A methionine at the very start of the target chain offers a flexible, nonpolar side chain to a site built from strands, loops and a helix. The target is the energy transducer TonB from Sphingobacterium, and the binder is an 85-residue minibinder.

Target sequence: MMRQYIEDSSLTNKFQPVDKNAVPTIGPYDFVQKINNSYRFPNDAVDHKVEGYVEVRFYVDEKGNAMDYKIVQDLGYGTGPELVKRLNTHESWFPAKYKGKDIGVWINYVLYLNFRDLTIN

Starting binder: SSPEVDAALDAAKADPSLENLKKLAEAAAEEQDDEEVKEIYEDIIELIDKGELTPYNVFDKVPPEVLGKPAFQPIYFALLLLAQQ

Co-folded model of the target and the binder:
Amino acid sequence: MMRQYIEDSSLTNKFQPVDKNAVPTIGPYDFVQKINNSYRFPNDAVDHKVEGYVEVRFYVDEKGNAMDYKIVQDLGYGTGPELVKRLNTHESWFPAKYKGKDIGVWINYVLYLNFRDLTIN
Amino acid sequence: SSPEVDAALDAAKADPSLENLKKLAEAAAEEQDDEEVKEIYEDIIELIDKGELTPYNVFDKVPPEVLGKPAFQPIYFALLLLAQQ
């Protein structure tokens, strides 16, 4: 699931109010299900009994284009890069709005991984 | 998800209100085997009862471990619907 920020700073991870959040044009529910259904646990991660969360931060600009993917929490064994791969879907976004203007926002996407349950849903 | 959580989620989708959000959080909390997720649902219920919950003040308090879990999805989407009003 996702949180949105006006500033690219993990130290200021304050949720800042906007008039409208940036949302995928397919809708946030279908976007999350698409990621969950497409994410492939790396074999090395299963073999090493990986459990925890992966977090990727990316920018959605004022035109609704997603870019600048950064892994901010990685469990190793390819778990971080796999999430970046699945997030990079060429899906367009409705941009965030603040005080009547389309604005860019940073989005953190978080996925919890459990080697005992390879179904993410 | 149980029939009770599914029904509460449908009600919150149809009418995104604090009352329906609380009913959803109560139903979901009752079914949690994951103690960490259950604690977050109970914290949300407490914020609603105090009149202190906003769509903006809960997301910063949810640990990433919980935010990423499927068991948190029902309330996450209900909070997003409330924030769009």

All structures and effects described here are model predictions, untested by experiment. The binder initially engages through a loop (Tyr56 to Lys69) and through helix 4, which lies against target Met1 and the target helix bearing Pro28, Tyr29 and Val32. Each candidate is made from, and compared with, the reference, meaning the best design so far. Residues belong to the binder unless assigned to the target.

When F59Y is put into the binder's loop, predicted affinity falls sharply. Phe59 hydrogen-bonds to target Arg3 through its backbone, whereas the candidate has no reliable placement. Tyrosine could make the same bond, so this contact does not explain the loss.

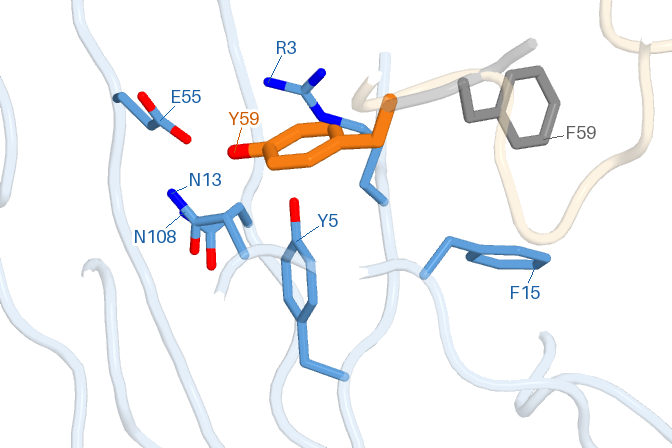
F59Y overlaid on the reference pose, with the old side chain gray, the new one orange and target residues, including Arg3, Phe15 and Glu55, blue. In every panel, a dashed line is a polar contact in that particular model; only those that persist from model to model count as bonds in the text.

Carrying Y56E and F59Y, the complex appears far less stable than the reference in the model. Its geometry becomes uncertain. Glutamate removes the ring that rests on target Phe15, but F59Y is damaging alone, so the share due to Y56E is unknown.

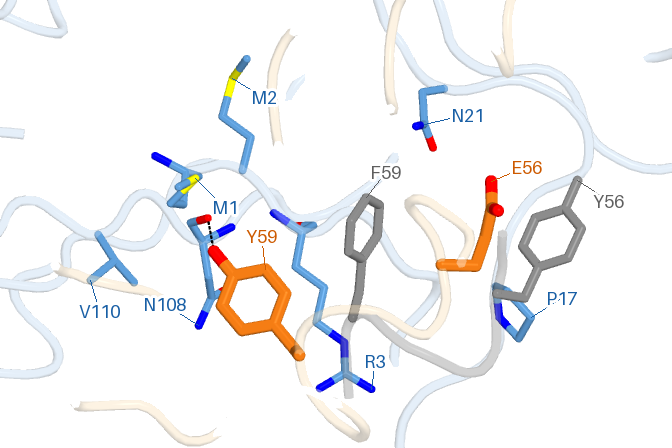
Y56E and F59Y with target Met1, Arg3, Asn21 and Val110.

L81K likely makes the design a much looser binder. Leu81, in helix 4, has no persistent target contact, yet lysine leaves the docking unresolved. A charge here may disturb the packing of the helix.

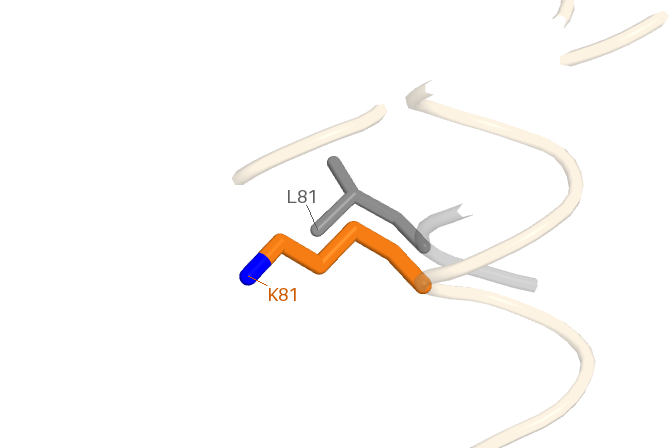
L81K on the reference pose, with no target residue close enough to draw.

Versus the reference, L80P is predicted to bind far worse. Leu80 lies against target Pro28, and no dependable complex emerges with proline, which plausibly both removes that contact and distorts helix 4.

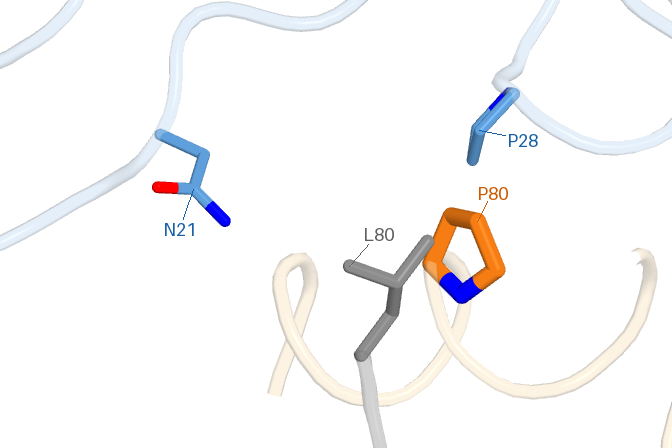
L80P with target Asn21 and Pro28.

With L53A in the binder, predicted affinity holds about level. Neither side chain at this loop position steadily engages the target. Pro64 gains contact with target Val110 while Phe77 loses target Pro28, and the substitution is not retained.

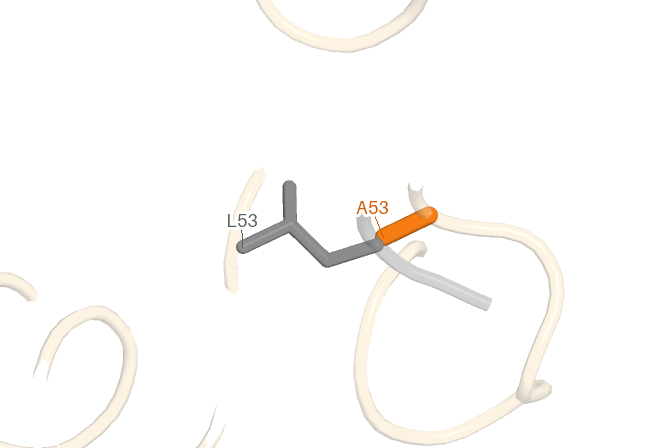
L53A, with no target residue within drawing range.

Carrying P64L, the modelled complex appears much less stable. Pro64 sits against target Tyr53, while the leucine candidate finds no clear orientation. Proline's restricted backbone may help hold the loop in shape.

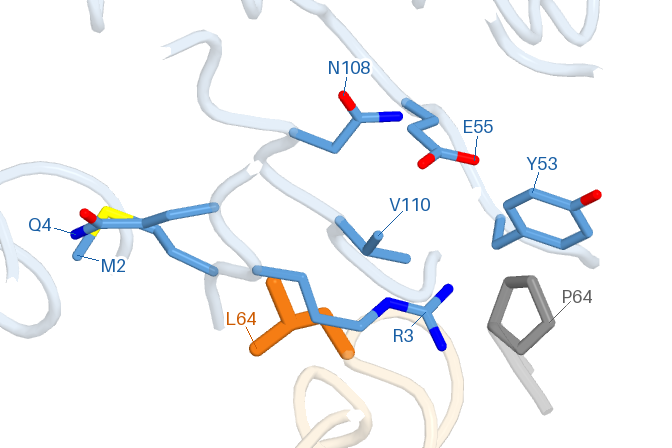
P64L on the reference pose, near target Arg3, Tyr53 and Val110.

F72V is predicted to make the design a tighter binder, and this candidate becomes the reference. In helix 4, Phe72 presses on target Met1, which valine only grazes. The binder shifts: Tyr56 reaches target Asn21, Gln84 reaches target Pro28, and the Asp60 backbone bonds to target Arg3. Meanwhile Leu67 leaves that arginine, and Gly68 and Lys69 release target Tyr112. The smaller side chain may permit a better overall seating.

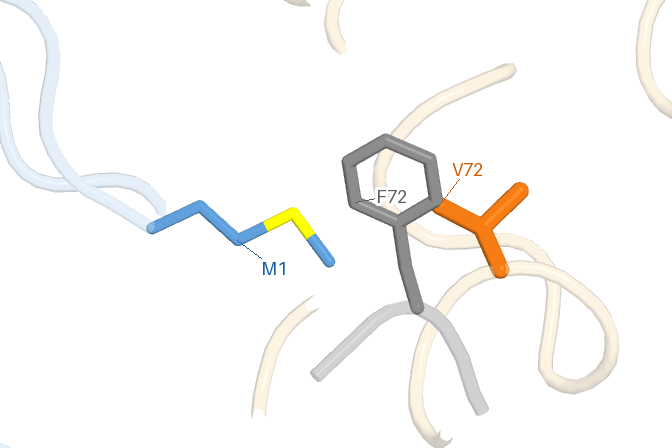
F72V beside target Met1.

Against this reference, the candidate with F59P and L80F is expected to bind far worse. Phe59 now only brushes target Arg3, but Leu80 nestles among target Pro28, Tyr29 and Val32. The candidate cannot be placed reliably; loop strain from proline or crowding by phenylalanine could be responsible.

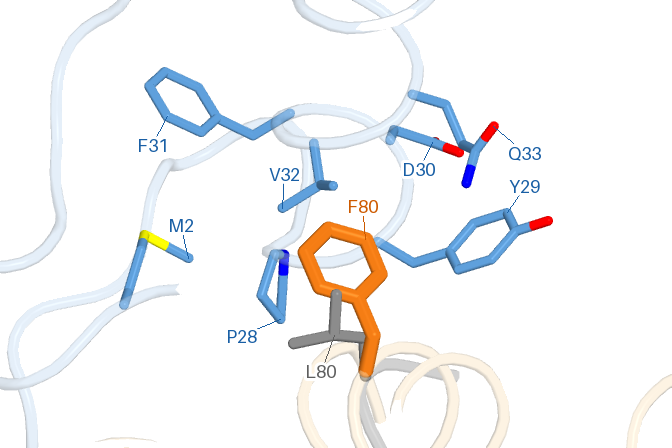
L80F on the reference pose, with target Pro28, Tyr29 and Val32.

When L81K is put into the F72V background, computed affinity again drops steeply. Leu81 now touches target Tyr29, and lysine yields no settled arrangement. Both results suggest that this position needs a nonpolar side chain.

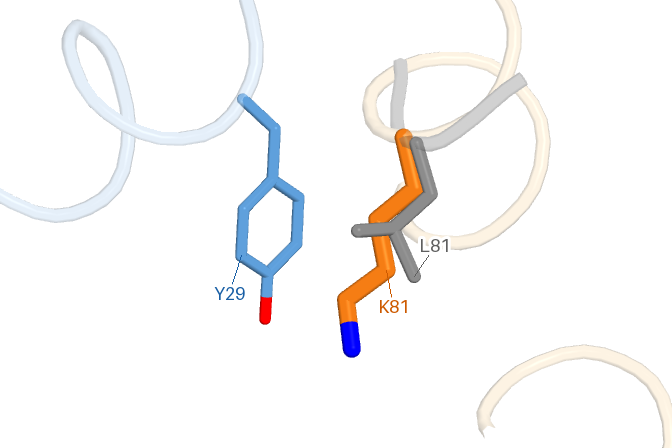
L81K on the reference pose, beside target Tyr29.

Carrying F77N, the complex appears more stable in the model, and the substitution is kept. From helix 4, Phe77 contacts target Tyr29, Val32 and Asn121; asparagine retains only the tyrosine, and the Asp60 backbone bond to target Arg3 disappears. These losses do not explain the gain, although a small amide may suit the polar surroundings of target Gln33.

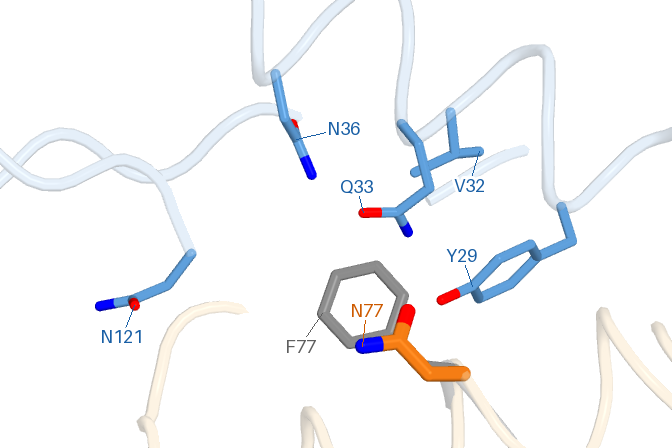
F77N with target Tyr29, Val32, Gln33 and Asn121.

Q84F is expected to give a far looser binder. Near the end of helix 4, Gln84 lies along target Gly27 to Tyr29 and hydrogen-bonds to the backbone of target Tyr29 and Asp30, as well as to that aspartate's side chain. A phenyl ring cannot supply these bonds, which probably explains why no convincing complex results.

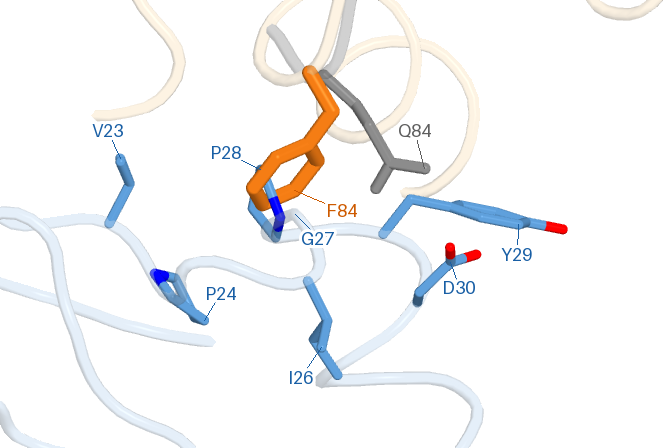
Q84F on the reference pose, with target Gly27, Pro28, Tyr29 and Asp30.

Versus the reference, the candidate with F59Y and P74K is predicted to bind better, and both substitutions are carried forward. Where Phe59 skims target Arg3, Tyr59 lies against target Met1, Arg3 and Val110 and hydrogen-bonds to target Glu55. Position 74, in helix 4, makes no lasting contact before or after. As the binder moves, Val62, Leu67 and Gln73 meet target Met1, Val110 and Asn121, respectively, while Asp60 leaves target Phe15 and Val62 loses its bond to target Arg3. Because F59Y alone harms the starting design, its acceptance here presumably depends on P74K or the earlier substitutions.

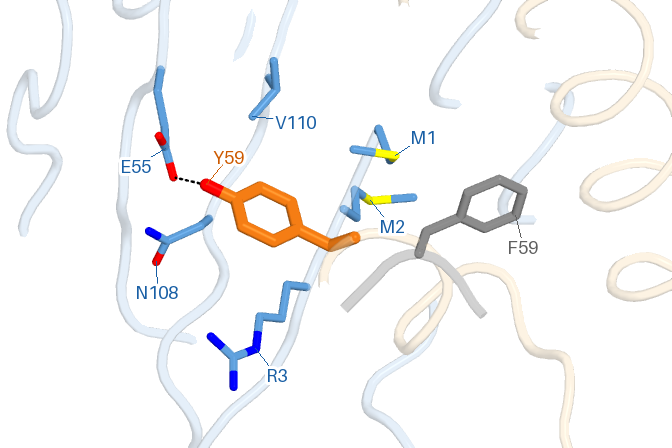
F59Y with target Met1, Arg3, Glu55 and Val110.

When Q73R enters helix 4, predicted affinity falls a long way. Gln73 rests against target Asn121, whereas arginine leaves the binding mode undefined. The longer, charged side chain may fit this space poorly.

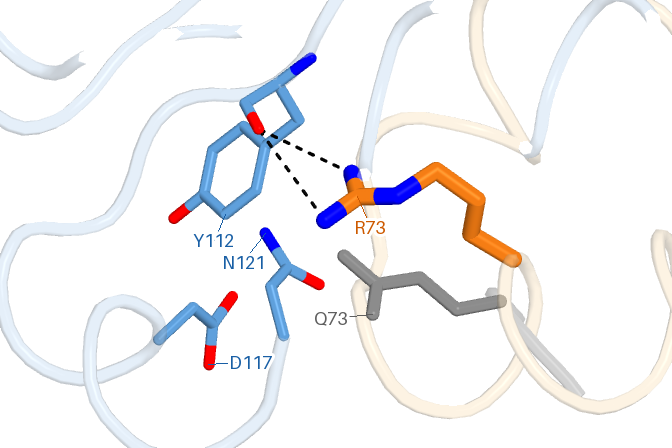
Q73R with target Tyr112, Asp117 and Asn121.

Carrying Y76D and L80A, the computed complex appears far less stable. Tyr76 covers target Met1 and hydrogen-bonds to the backbone of target Met2, while Leu80 meets the target helix. Both helix 4 side chains shrink and no reliable docking remains, but their effects cannot be separated here.

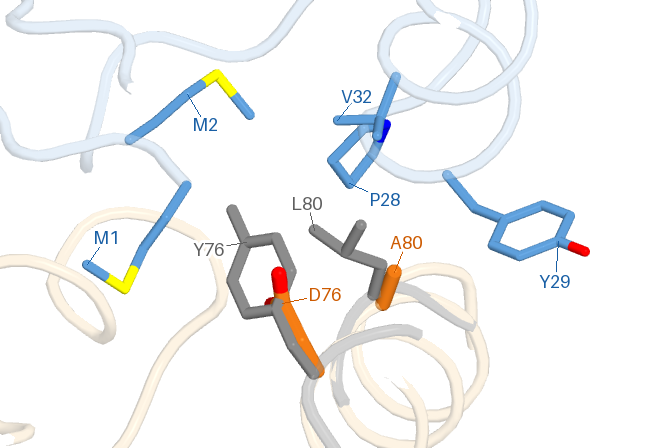
Y76D and L80A on the reference pose, with target Met1, Met2, Pro28, Tyr29 and Val32.

Q73T likely makes the design a much looser binder. The contact with target Asn121 gives way to an uncertain placement. Threonine is short and branched, and with arginine also disfavored, glutamine's intermediate reach and neutral amide seem to matter.

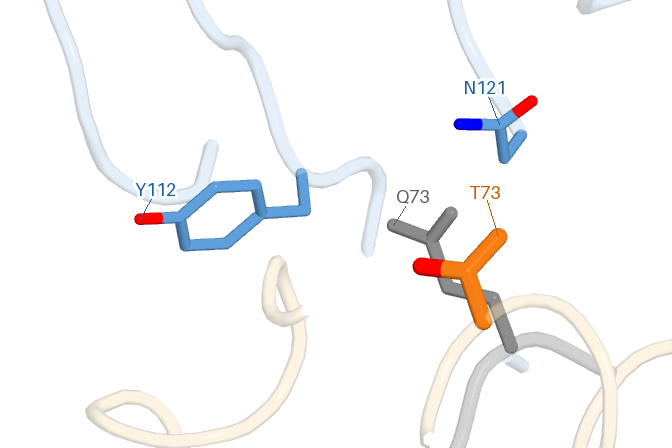
Q73T on the reference pose, with target Tyr112 and Asn121.

Versus the reference, Y56F with Y76L is modelled to bind far worse. Tyr56 contacts target Met2, Gln4 and Asn21, and Tyr76 bonds to the target's Met2 backbone. Both hydroxyls are removed and the candidate has no clear seating. Loss of the Tyr76 bond would fit both failures involving that position, though neither isolates it.

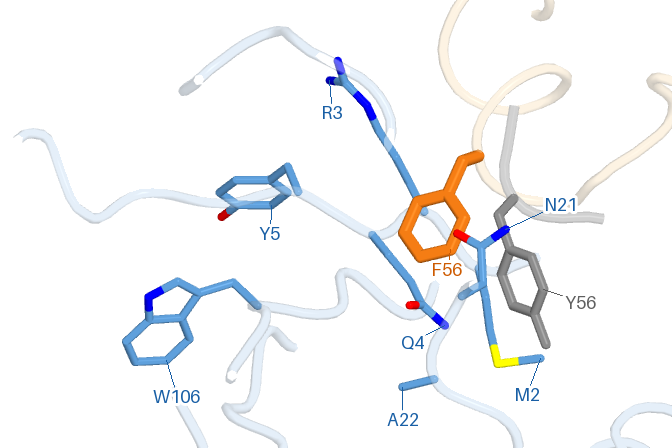
Y56F on the reference pose, near target Met2, Gln4 and Asn21.

When L80A alone is put into the binder, predicted affinity falls sharply. Alanine is probably too short to span target Pro28, Tyr29 and Val32 as leucine does, and the complex becomes ill defined. The side chain itself thus seems important, since alanine suits a helix well.

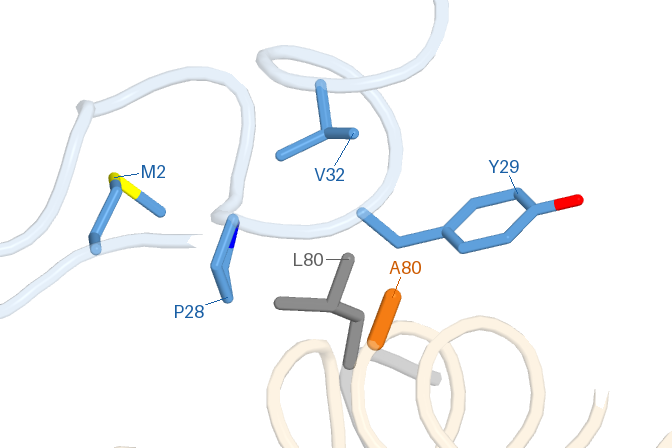
L80A on the reference pose, with target Pro28, Tyr29 and Val32.

Carrying L82I, the modelled complex appears more stable and becomes the reference. Neither isomer steadily touches the target, so the effect is probably indirect, perhaps through the packing of helix 4. The Gly68 backbone bonds to target Asn121, Pro70 meets the same residue, and Gln73 reaches target Tyr112. Tyr59 and Val62 part from target Met1, and Pro64 from target Tyr53.

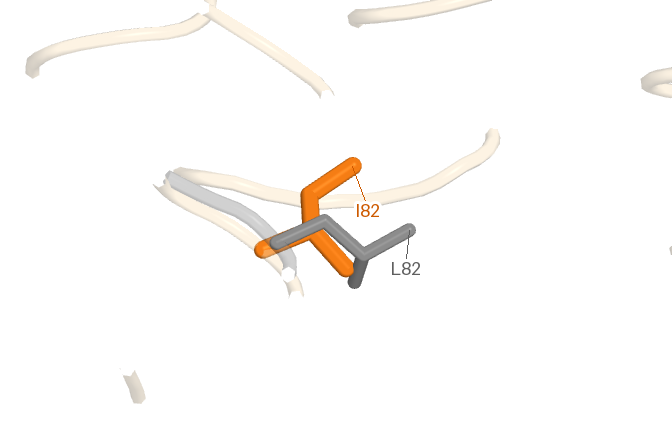
L82I, with no target residue near enough to show.

P70F is predicted to make a far looser binder. Pro70 begins helix 4 against target Asn121, and phenylalanine gives no trustworthy arrangement. The large ring may crowd the target's chain end, or the helix may need proline's rigidity at its start.

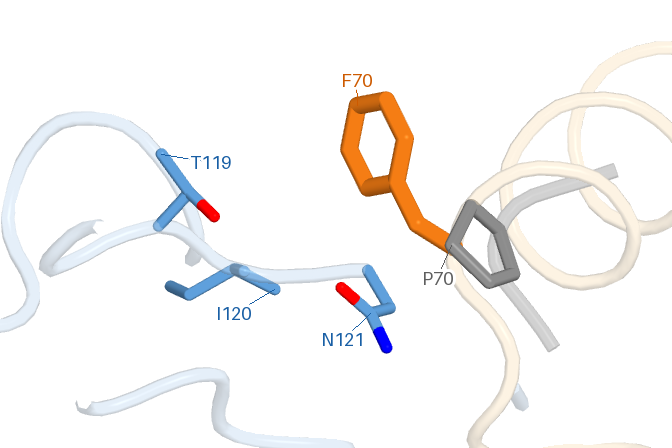
P70F on the reference pose, with target Thr119, Ile120 and Asn121.

The best design overall carries F59Y, F72V, P74K, F77N and L82I. It is predicted to bind far better than the starting binder, with a confidently modelled interface.

Final binder: SSPEVDAALDAAKADPSLENLKKLAEAAAEEQDDEEVKEIYEDIIELIDKGELTPYNVYDKVPPEVLGKPAVQKIYNALLLIAQQ

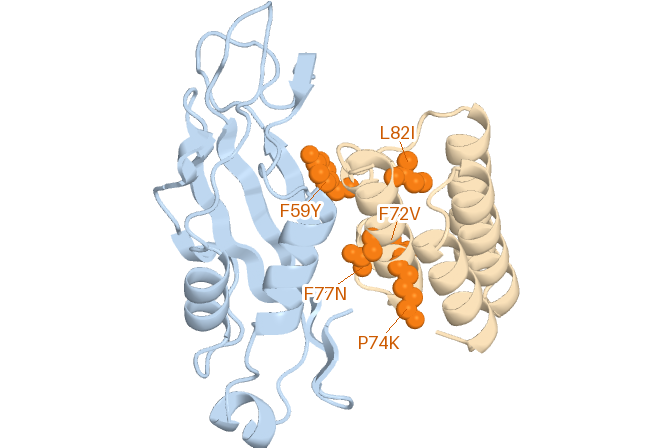
The final complex, with the target pale blue, the binder pale orange and the substituted side chains as orange spheres.

The predictions favor a binder that presents both nonpolar and amide side chains to the target helix. Leu80 covers target Pro28, Tyr29 and Val32, with Leu81 alongside on the tyrosine. Asn77 hydrogen-bonds to target Gln33 in the final model, and Gln84 to target Asp30 and the adjoining backbone. Around target Met1, the preferred arrangement combines Val58, Leu67 and Tyr76, which also bonds to the target's Met2 backbone, with valine rather than phenylalanine at position 72.

In the loop, the favored design places Tyr56 on target Asn21 and meets target Arg3 with the ring of Tyr59 and a salt bridge from Asp60, although tyrosine at 59 succeeds only alongside other substitutions. Gly68, Pro70 and Gln73 gather around target Asn121. The predictions disfavor proline or alanine at 80, lysine at 81, phenylalanine at 70 or 84, arginine or threonine at 73 and leucine at 64, and, on the weaker evidence of paired substitutions, replacing Tyr56 or Tyr76.